Side chains at the interface of a minibinder and an Ignavibacteria protein

The target, a putative phage metallopeptidase domain-containing protein from Ignavibacteria: MPEGKMNTQNNTDSFLENYQSSKPAKTSKKEFVLSDEIMALGAEIIGEKRIDVYPAKIGYVLVSPNISKTIPAKCLRTSKELKFFSNLDYVIEVSDEIWTALDKESRKILLEHELRHILVLQNDKTGDWLFKIRQHDIQDFSKVISDYGIEWRKKIKLCLSSLYDLTPAEEDSIQI

The starting minibinder, 63 residues long: ELVRLRGRALGEVKVVEVEIPDGDESAEHLAFATYIYLMQYMPQLTPEEIKRIIEAVIRNVNQ

Co-folded model of the target and the binder:
């Protein structure tokens, strides 16, 4: 068993450091907060954008202070055991500090991004519902996007179509 | 690690604290998913009742 580790704050004066060094280190608290506002905003986005989530049951939770410093929001699919106990198919976590800092438009964009991770399929043979995580449609290197913009593939596709006189069906099949 | 769950049901803010082993994301997920369900479908439960249910669920799954 590792011995207790003291967690000392660097900005603490000498007196406070001495006092704190005689106590066991406190664990960080993480708080999960239900928000009627986020739930309502999620339902609004699903309706406005016609996001196909039926029949998934979705939970929404703020994580205080954050999920991590690099994760502003996250869509989790519940496991079979957790689904049985929680009766949810997905949980969307949102970092509280980031949520607080975002304006309403950015909040909707962030939440829509997470909702689009929801992928509901139905087995044709059994009729059973399958709940999965949809991967992003766009995956690219940040340097390429930074240098040339997110639409760089359009430029190359246009060049290919012109060079080879492609039909619309052939244009749709171009893969880069 | 002490995990705190907070939400409003029937106009009342209900705070529940549950002890979870550090780094146990499965237990953490189970705790807040169960809390979400109870707050939505059994909003009459007191914080103490919610806490006991969550603790029992976590204990039962780990066994």
């Amino acid at each position: 068993m590792p011995e207790g580790k003291m967690n000392t704050q660097n900005n603490t004066d000498s007196f406070l450091e001495n006092y704190q060094s005689s106590k066991p280190a406190k664990t960080s608290k993480k708080e999960f907060v239900l928000s009627d506002e986020i739930m309502a905003l999620g339902a609004e986005i699903i309706g406005e954008k016609r996001i196909d989530v039926y029949p998934a049951k979705i939970g929404y939770v703020l994580v205080s202070p954050n999920i991590s410093k690099t994760i502003p929001a996250k869509c989790l699919r519940t496991s079979k055991e957790l689904k049985f106990f929680s009766n949810l198919d997905y949980v969307i976590e949102v970092s509280d500090e980031i949520w607080t800092a975002l304006d309403k438009e950015s909040r909707k964009i962030l939440l829509e991004h997470e909702l689009r991770h929801i992928l509901v399929l139905q087995n044709d043979k059994t009729g059973d519902w399958l709940f999965k995580i949809r991967q992003h449609d766009i995956q690219d290197f940040s340097k390429v996007i930074s240098d040339y913009g997110i639409e760089w593939r359009k430029k190359i596709k246009l060049c290919l179509s012109s060079l080879y006189d492609l039909t619309p069906a052939e244009e749709d099949s171009i893969q880069i | 690690e002490l995990v705190r769950l907070r939400g409003r049901a029937l106009g009342e803010v209900k705070v529940v604290e549950v002890e979870i082993p550090d780094g146990d994301e499965s237990a953490e997920h189970l705790a807040f998913a169960t809390y979400i369900y109870l707050m939505q479908y059994m909003p009459q439960l007191t914080p103490e009742e919610i806490k006991r249910i969550i603790e029992a669920v976590i204990r039962n799954v780990n066994q």

The site on the target combines an extended stretch from Thr27 to Leu34, strand residues Val61, Lys74, Leu76 and Glu93, and a helical patch of Glu81, Leu82, Phe85 and Ser86 that runs into loop residues Asn87 and Leu88. All structures here, and the effects of all mutations, are computed rather than measured.

Each variant carries mutations in the binder and is compared with the template, the best design so far. We begin with the starting sequence, which cannot be placed reliably on the target.

In the computational model, does Glu1Tyr tighten or loosen the complex? Prediction: neither; the modelled complex is about as stable as before. An aromatic ring replaces an acid at the tip of the binder's first strand, but the binder's placement stays uncertain. We keep Glu1.

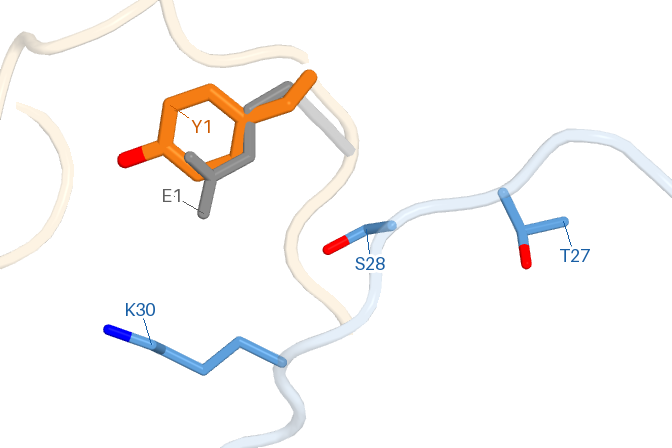
Glu1Tyr, with the old side chain in gray, the new one in orange, and target Thr27, Ser28 and Lys30 in blue. Dashes in these pictures mark polar contacts in a single prediction; the text counts only contacts that most of the models share.

Can you tell me whether His29Arg improves affinity for the target? Prediction: no, affinity drops. The binder's first helix receives a longer, positively charged side chain. With no dependable structure of either complex, contacts cannot explain the loss, and the template stands.

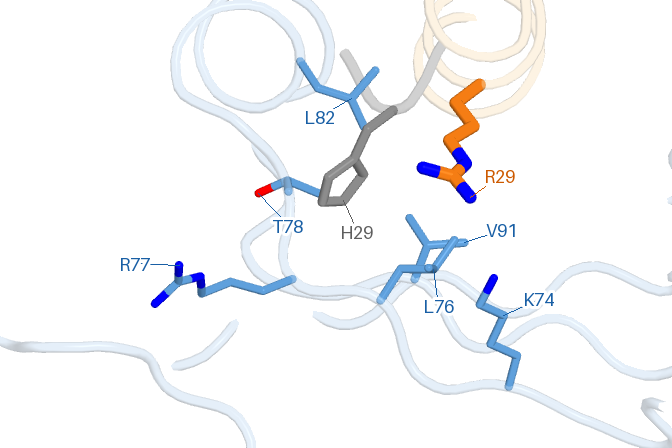
His29Arg near target Lys74, Leu76, Leu82 and Val91.

Good or bad for binding: Leu2Phe? Prediction: neither good nor bad. This first-strand position stays hydrophobic while growing larger, and the binder still finds no definite place on the target. Leu2 stays.

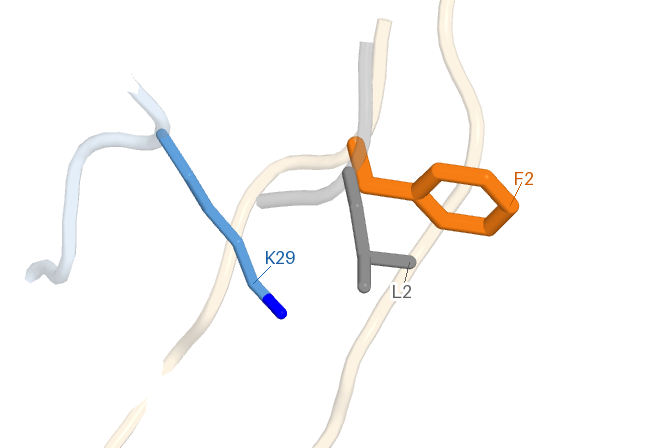
Leu2Phe beside target Lys29.

Does Ala33Gln/Tyr37Gln strengthen or weaken the complex? Prediction: it weakens it. A small side chain and an aromatic one, a turn apart on the binder's first helix, both become polar amides. We have no reliable contacts and cannot divide the blame, and neither mutation is kept.

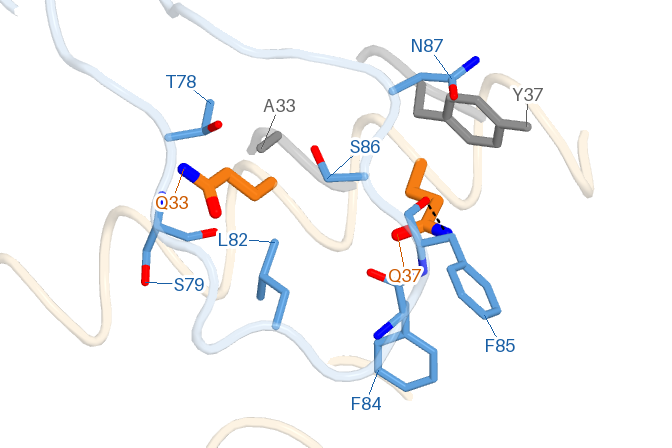
Ala33Gln/Tyr37Gln with target Leu82, Phe85, Ser86 and Asn87.

What would you expect Glu1Leu/Arg6His to do to complex formation? Prediction: complex formation is disfavoured. The binder's first strand gives up an acid and a long basic side chain. Either could matter, since the docking remains unresolved, and the pair is set aside.

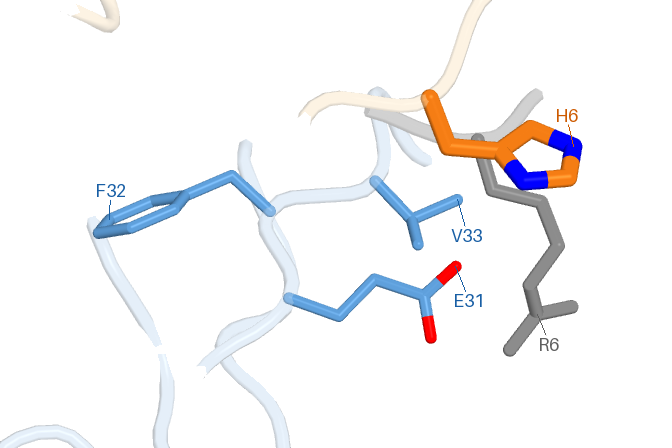
Arg6His alongside target Glu31, Phe32 and Val33.

Does Tyr35Phe tighten or loosen the modelled complex? Prediction: neither, to any appreciable degree. This first-helix residue loses its hydroxyl and keeps its ring. No clear binding arrangement emerges, so the template is unchanged.

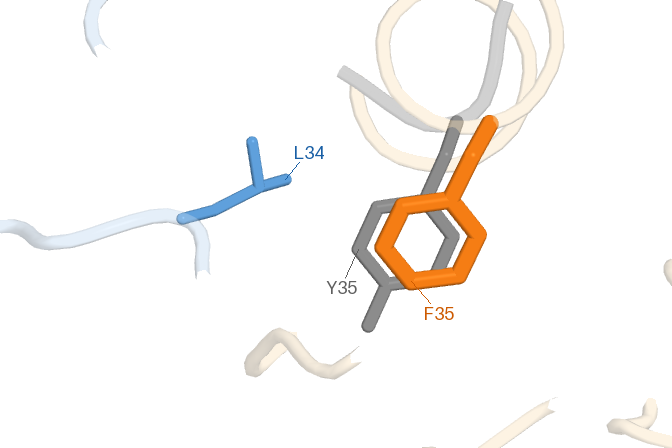
Tyr35Phe next to target Leu34.

Would you say that Leu2Glu improves affinity? Prediction: no, affinity is about steady. Replacing a hydrophobic strand residue with an acid is a substantial chemical change, but neither design docks convincingly, so we learn little about what the position prefers. We retain leucine.

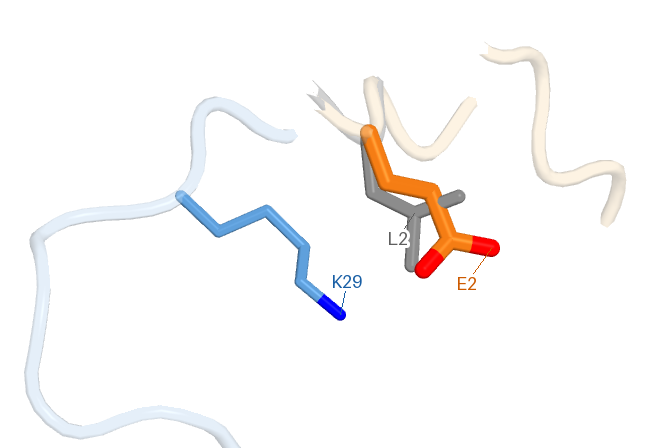
Leu2Glu beside target Lys29.

Is Arg4Trp/Arg6His good or bad for binding? Prediction: bad. Rings replace two positively charged side chains on the same face of the binder's first strand. The lost charge may matter, though there are no trustworthy contacts here to show it. Both arginines stay.

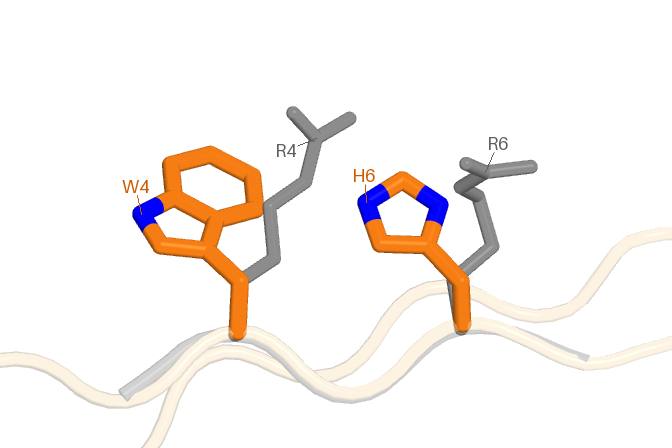
Arg4Trp/Arg6His, with the old binder laid onto the new pose and no target residue close enough to draw.

Does Ala33Gly strengthen or weaken the complex? Prediction: it strengthens it. The binder, previously without a reliable placement, now settles with Gly33 of its first helix just brushing target Leu82, Phe85 and Ser86. On either side, binder His29 rests against target Leu76 and Leu82, and binder Tyr37 against target Phe85, Ser86 and Asn87.

Glycine usually costs a helix some stability, so the gain suggests that even a methyl group is in the way where these helices meet. That would also fit the poor showing of the pair containing Ala33Gln. This variant becomes the template.

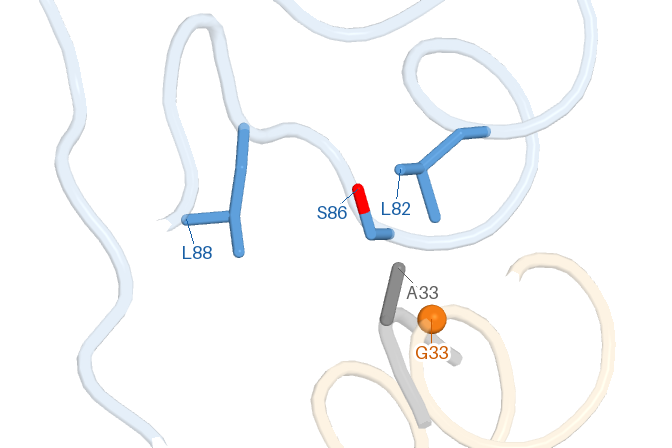
Ala33Gly facing target Leu82, Ser86 and Leu88.

How should His29Leu/Tyr37Asp affect complex formation? Prediction: complex formation is disfavoured. Binder His29 and Tyr37 both lie against the target in the template, and with both replaced the placement becomes uncertain again. A short, charged aspartate is plausibly a poor substitute for a ring against target Phe85, but the leucine may contribute too. The pair is dropped.

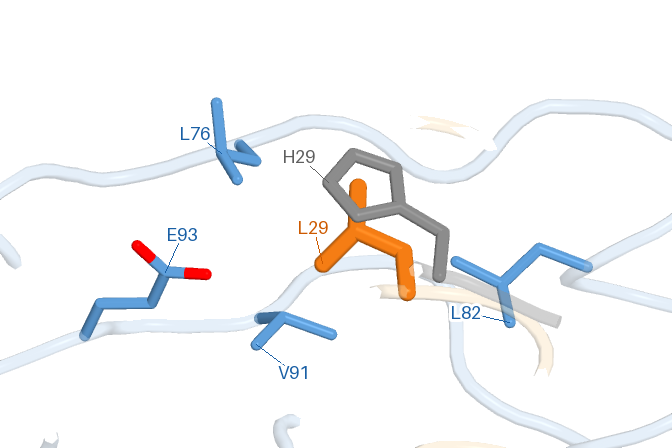
His29Leu among target Leu76, Leu82, Val91 and Glu93.

In the model, does Asn60Leu tighten or loosen the complex? Prediction: it loosens it. Asn60, on the binder's second helix, has no consistent contact with the target, yet with leucine there the binder no longer docks reliably. The contacts do not explain this, and the template keeps Asn60.

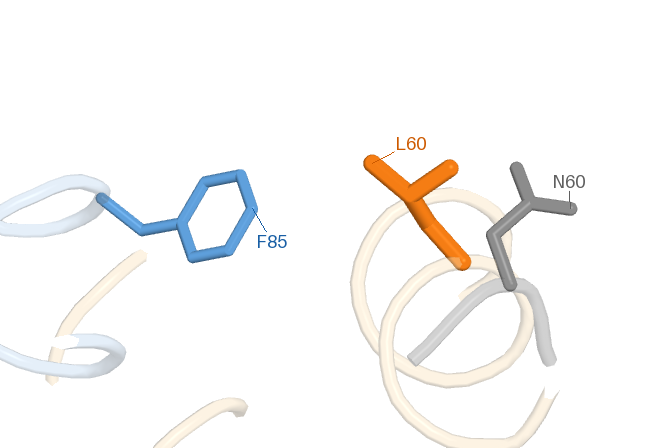
Asn60Leu near target Phe85.

Can you tell me whether Phe32Val improves affinity? Prediction: yes, affinity improves greatly. On the binder's first helix, Phe32 lies against the target's own Phe32 and its Val91. The smaller valine keeps the contact with the target's ring, while binder Leu30 moves from target Phe85 to Leu82. The salt bridges from binder Glu25 to target Lys74 and from binder Glu28 to target Lys30 disappear.

One reading is that the bulky ring hinders the seating of the helix, and that a better hydrophobic fit outweighs those charge pairs. Val32 joins Gly33 in the template.

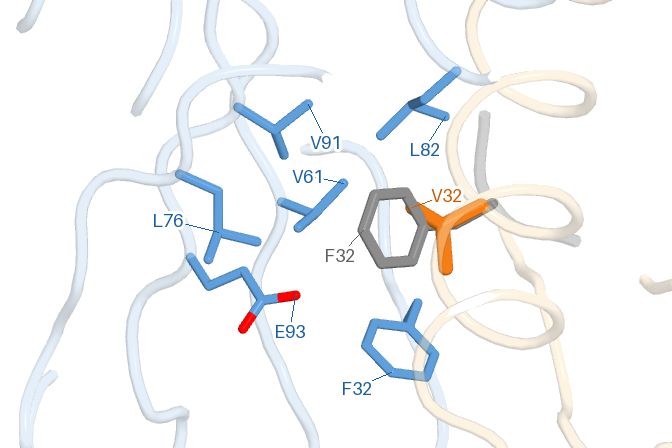
Binder Phe32Val with target Phe32, Val61, Leu76, Leu82 and Val91.

Good or bad for binding: Ile36Val? Prediction: very bad. Ile36, on the binder's first helix, reaches target Val61 and Leu88, whereas valine meets target Leu34 and Leu88. Binder His29 also loses touch with target Leu82, and binder Tyr41 loses its hydrogen bond to target Asn87. Isoleucine's extra carbon seems to fill a hydrophobic space and steady the surrounding interface, so it stays.

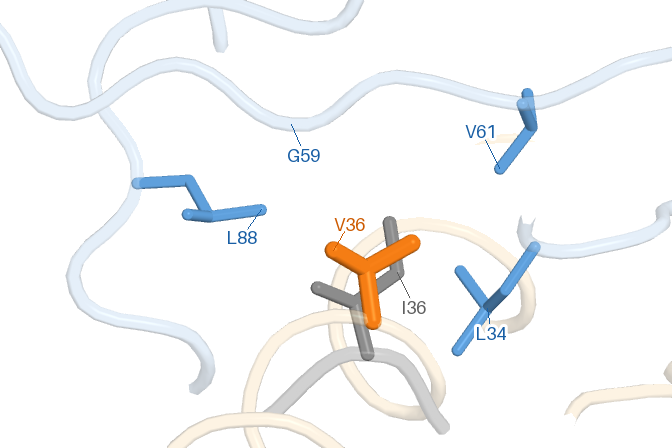
Ile36Val among target Leu34, Gly59, Val61 and Leu88.

On the present template, does Leu2Glu strengthen or weaken the complex? Prediction: it weakens it. Either residue only grazes target Ser28, Lys29 and Lys30, and the acid forms no salt bridge with those lysines. Binder Arg4 gains contact with target Lys29, while binder His29 parts from target Leu82. The same mutation makes little difference in the starting design, so perhaps its cost appears only when there is a settled interface to disturb. Leu2 remains.

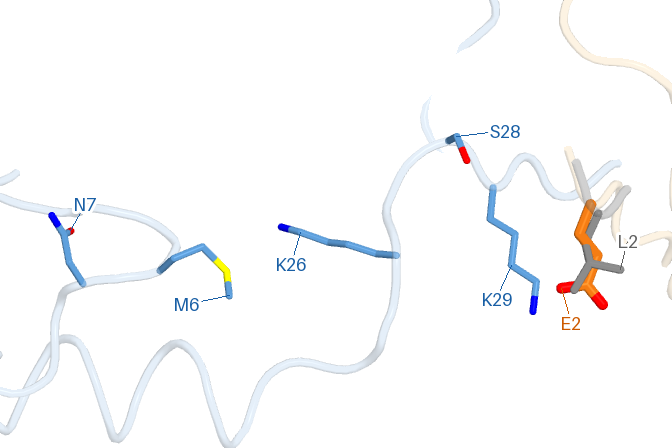
Leu2Glu near target Lys26, Ser28 and Lys29.

What do you expect of His29Arg/Asn60Leu? Prediction: complex formation is favoured. Binder His29 touches target Leu76 and Leu82; arginine keeps Leu76 but brings its positive charge near target Lys74. At binder position 60, leucine lies against target Phe85, where asparagine has no lasting contact.

The added hydrophobic contact may outweigh the repulsion, but neither mutation is tested alone on this template, so neither gets the credit. Each lowers predicted binding by itself on an earlier template, which suggests that their effects depend on each other or on neighbours such as binder Val32. Both are carried forward.

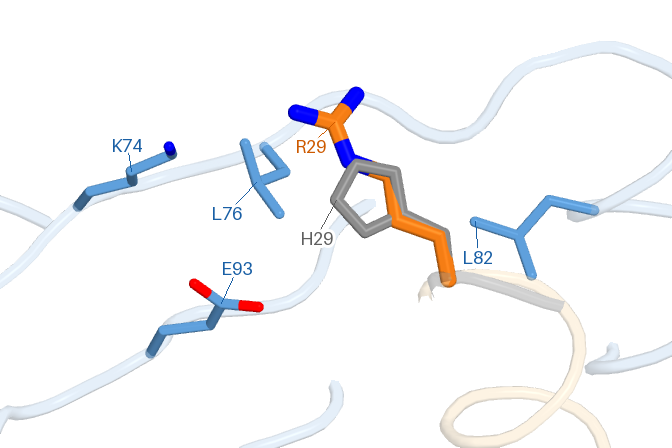
His29Arg with target Lys74, Leu76, Leu82 and Glu93.

Does Leu5Tyr tighten or loosen the modelled complex? Prediction: it loosens it. Both side chains reach target Phe32 from the binder's first strand. With tyrosine, binder Glu28 gains packing and a salt bridge with target Lys30, but binder Val32 loses target Val61, and the hydrogen bond from binder Tyr41 to target Asn87 breaks. The larger ring may nudge the helix out of place. We keep Leu5.

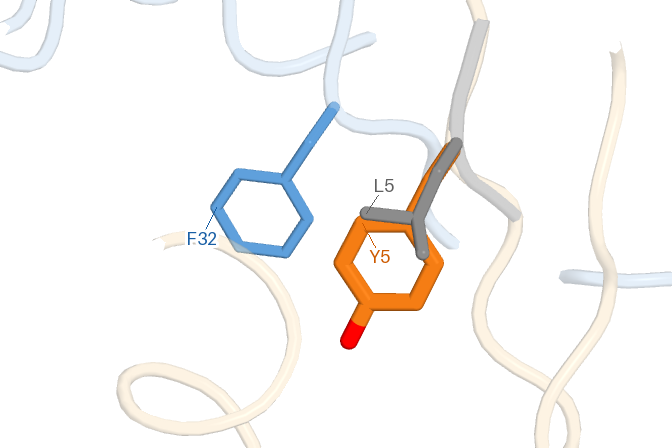
Leu5Tyr against target Phe32.

Would you say that Tyr35Phe improves affinity on this template? Prediction: no, affinity holds about steady. Either ring rests on target Leu34, suggesting that the hydroxyl adds little. Binder Leu30 gains contact with target Glu81 while binder Ile36 loses target Val61, and the template stays as it is.

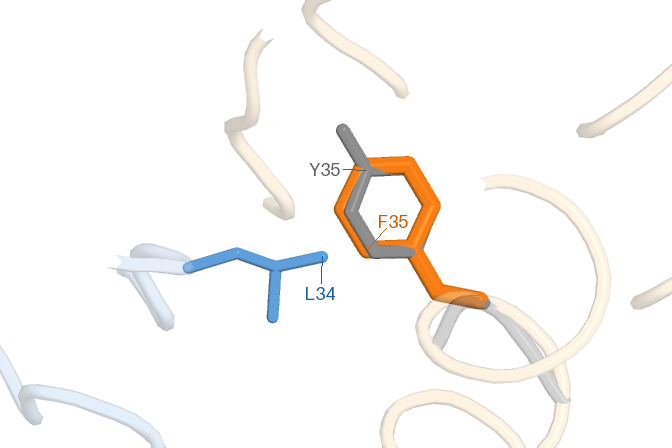
Tyr35Phe alongside target Leu34.

The best design overall carries His29Arg/Phe32Val/Ala33Gly/Asn60Leu. It has a confidently modelled interface and is predicted to bind far better than the start.

Its sequence: ELVRLRGRALGEVKVVEVEIPDGDESAERLAVGTYIYLMQYMPQLTPEEIKRIIEAVIRLVNQ

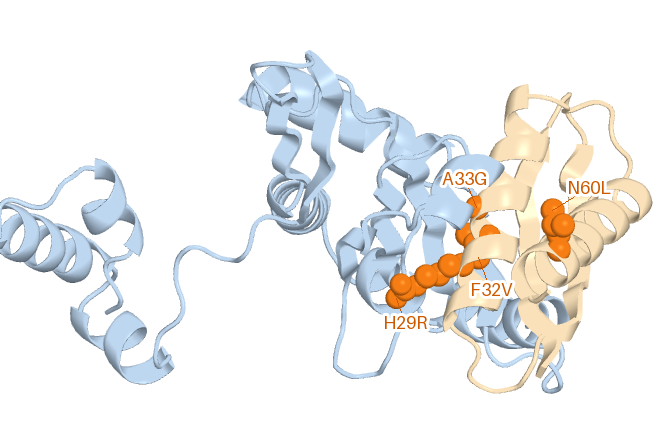
The whole final complex, with the target in pale blue, the binder in pale orange, and side chains that differ from the start as orange spheres.

What, then, does this target want from a binder? The predictions favour a strand that pairs with its extended stretch. Binder Arg4 and Arg6 make backbone hydrogen bonds along target Lys30, Phe32 and Leu34, and both form salt bridges with target Glu31. Binder Val3 and Leu5 cover target Phe32, and leucine is preferred to tyrosine at position 5 and to an acid at position 2.

Along the binder's first helix, the predictions favour closely matched sizes: glycine at 33 against the target's helix, a compact valine at 32 against target Phe32 and Val61, and the longer isoleucine at 36 among target Leu34, Val61 and Leu88. Tyrosine or phenylalanine serves at 35, and binder Tyr37 and Tyr41 engage target Asn87. From the second helix, hydrophobic Val57, Leu60 and Val61 gather around target Phe85, although Leu60 is favoured only as tested, together with binder Arg29 on a template carrying Val32 and Gly33.

The models argue against bulk at binder positions 5, 32 and 33, against shortening Ile36, and against replacing Arg4 and Arg6 together. Where an extra salt bridge comes at the expense of hydrophobic fit in these variants, the predictions favour the fit.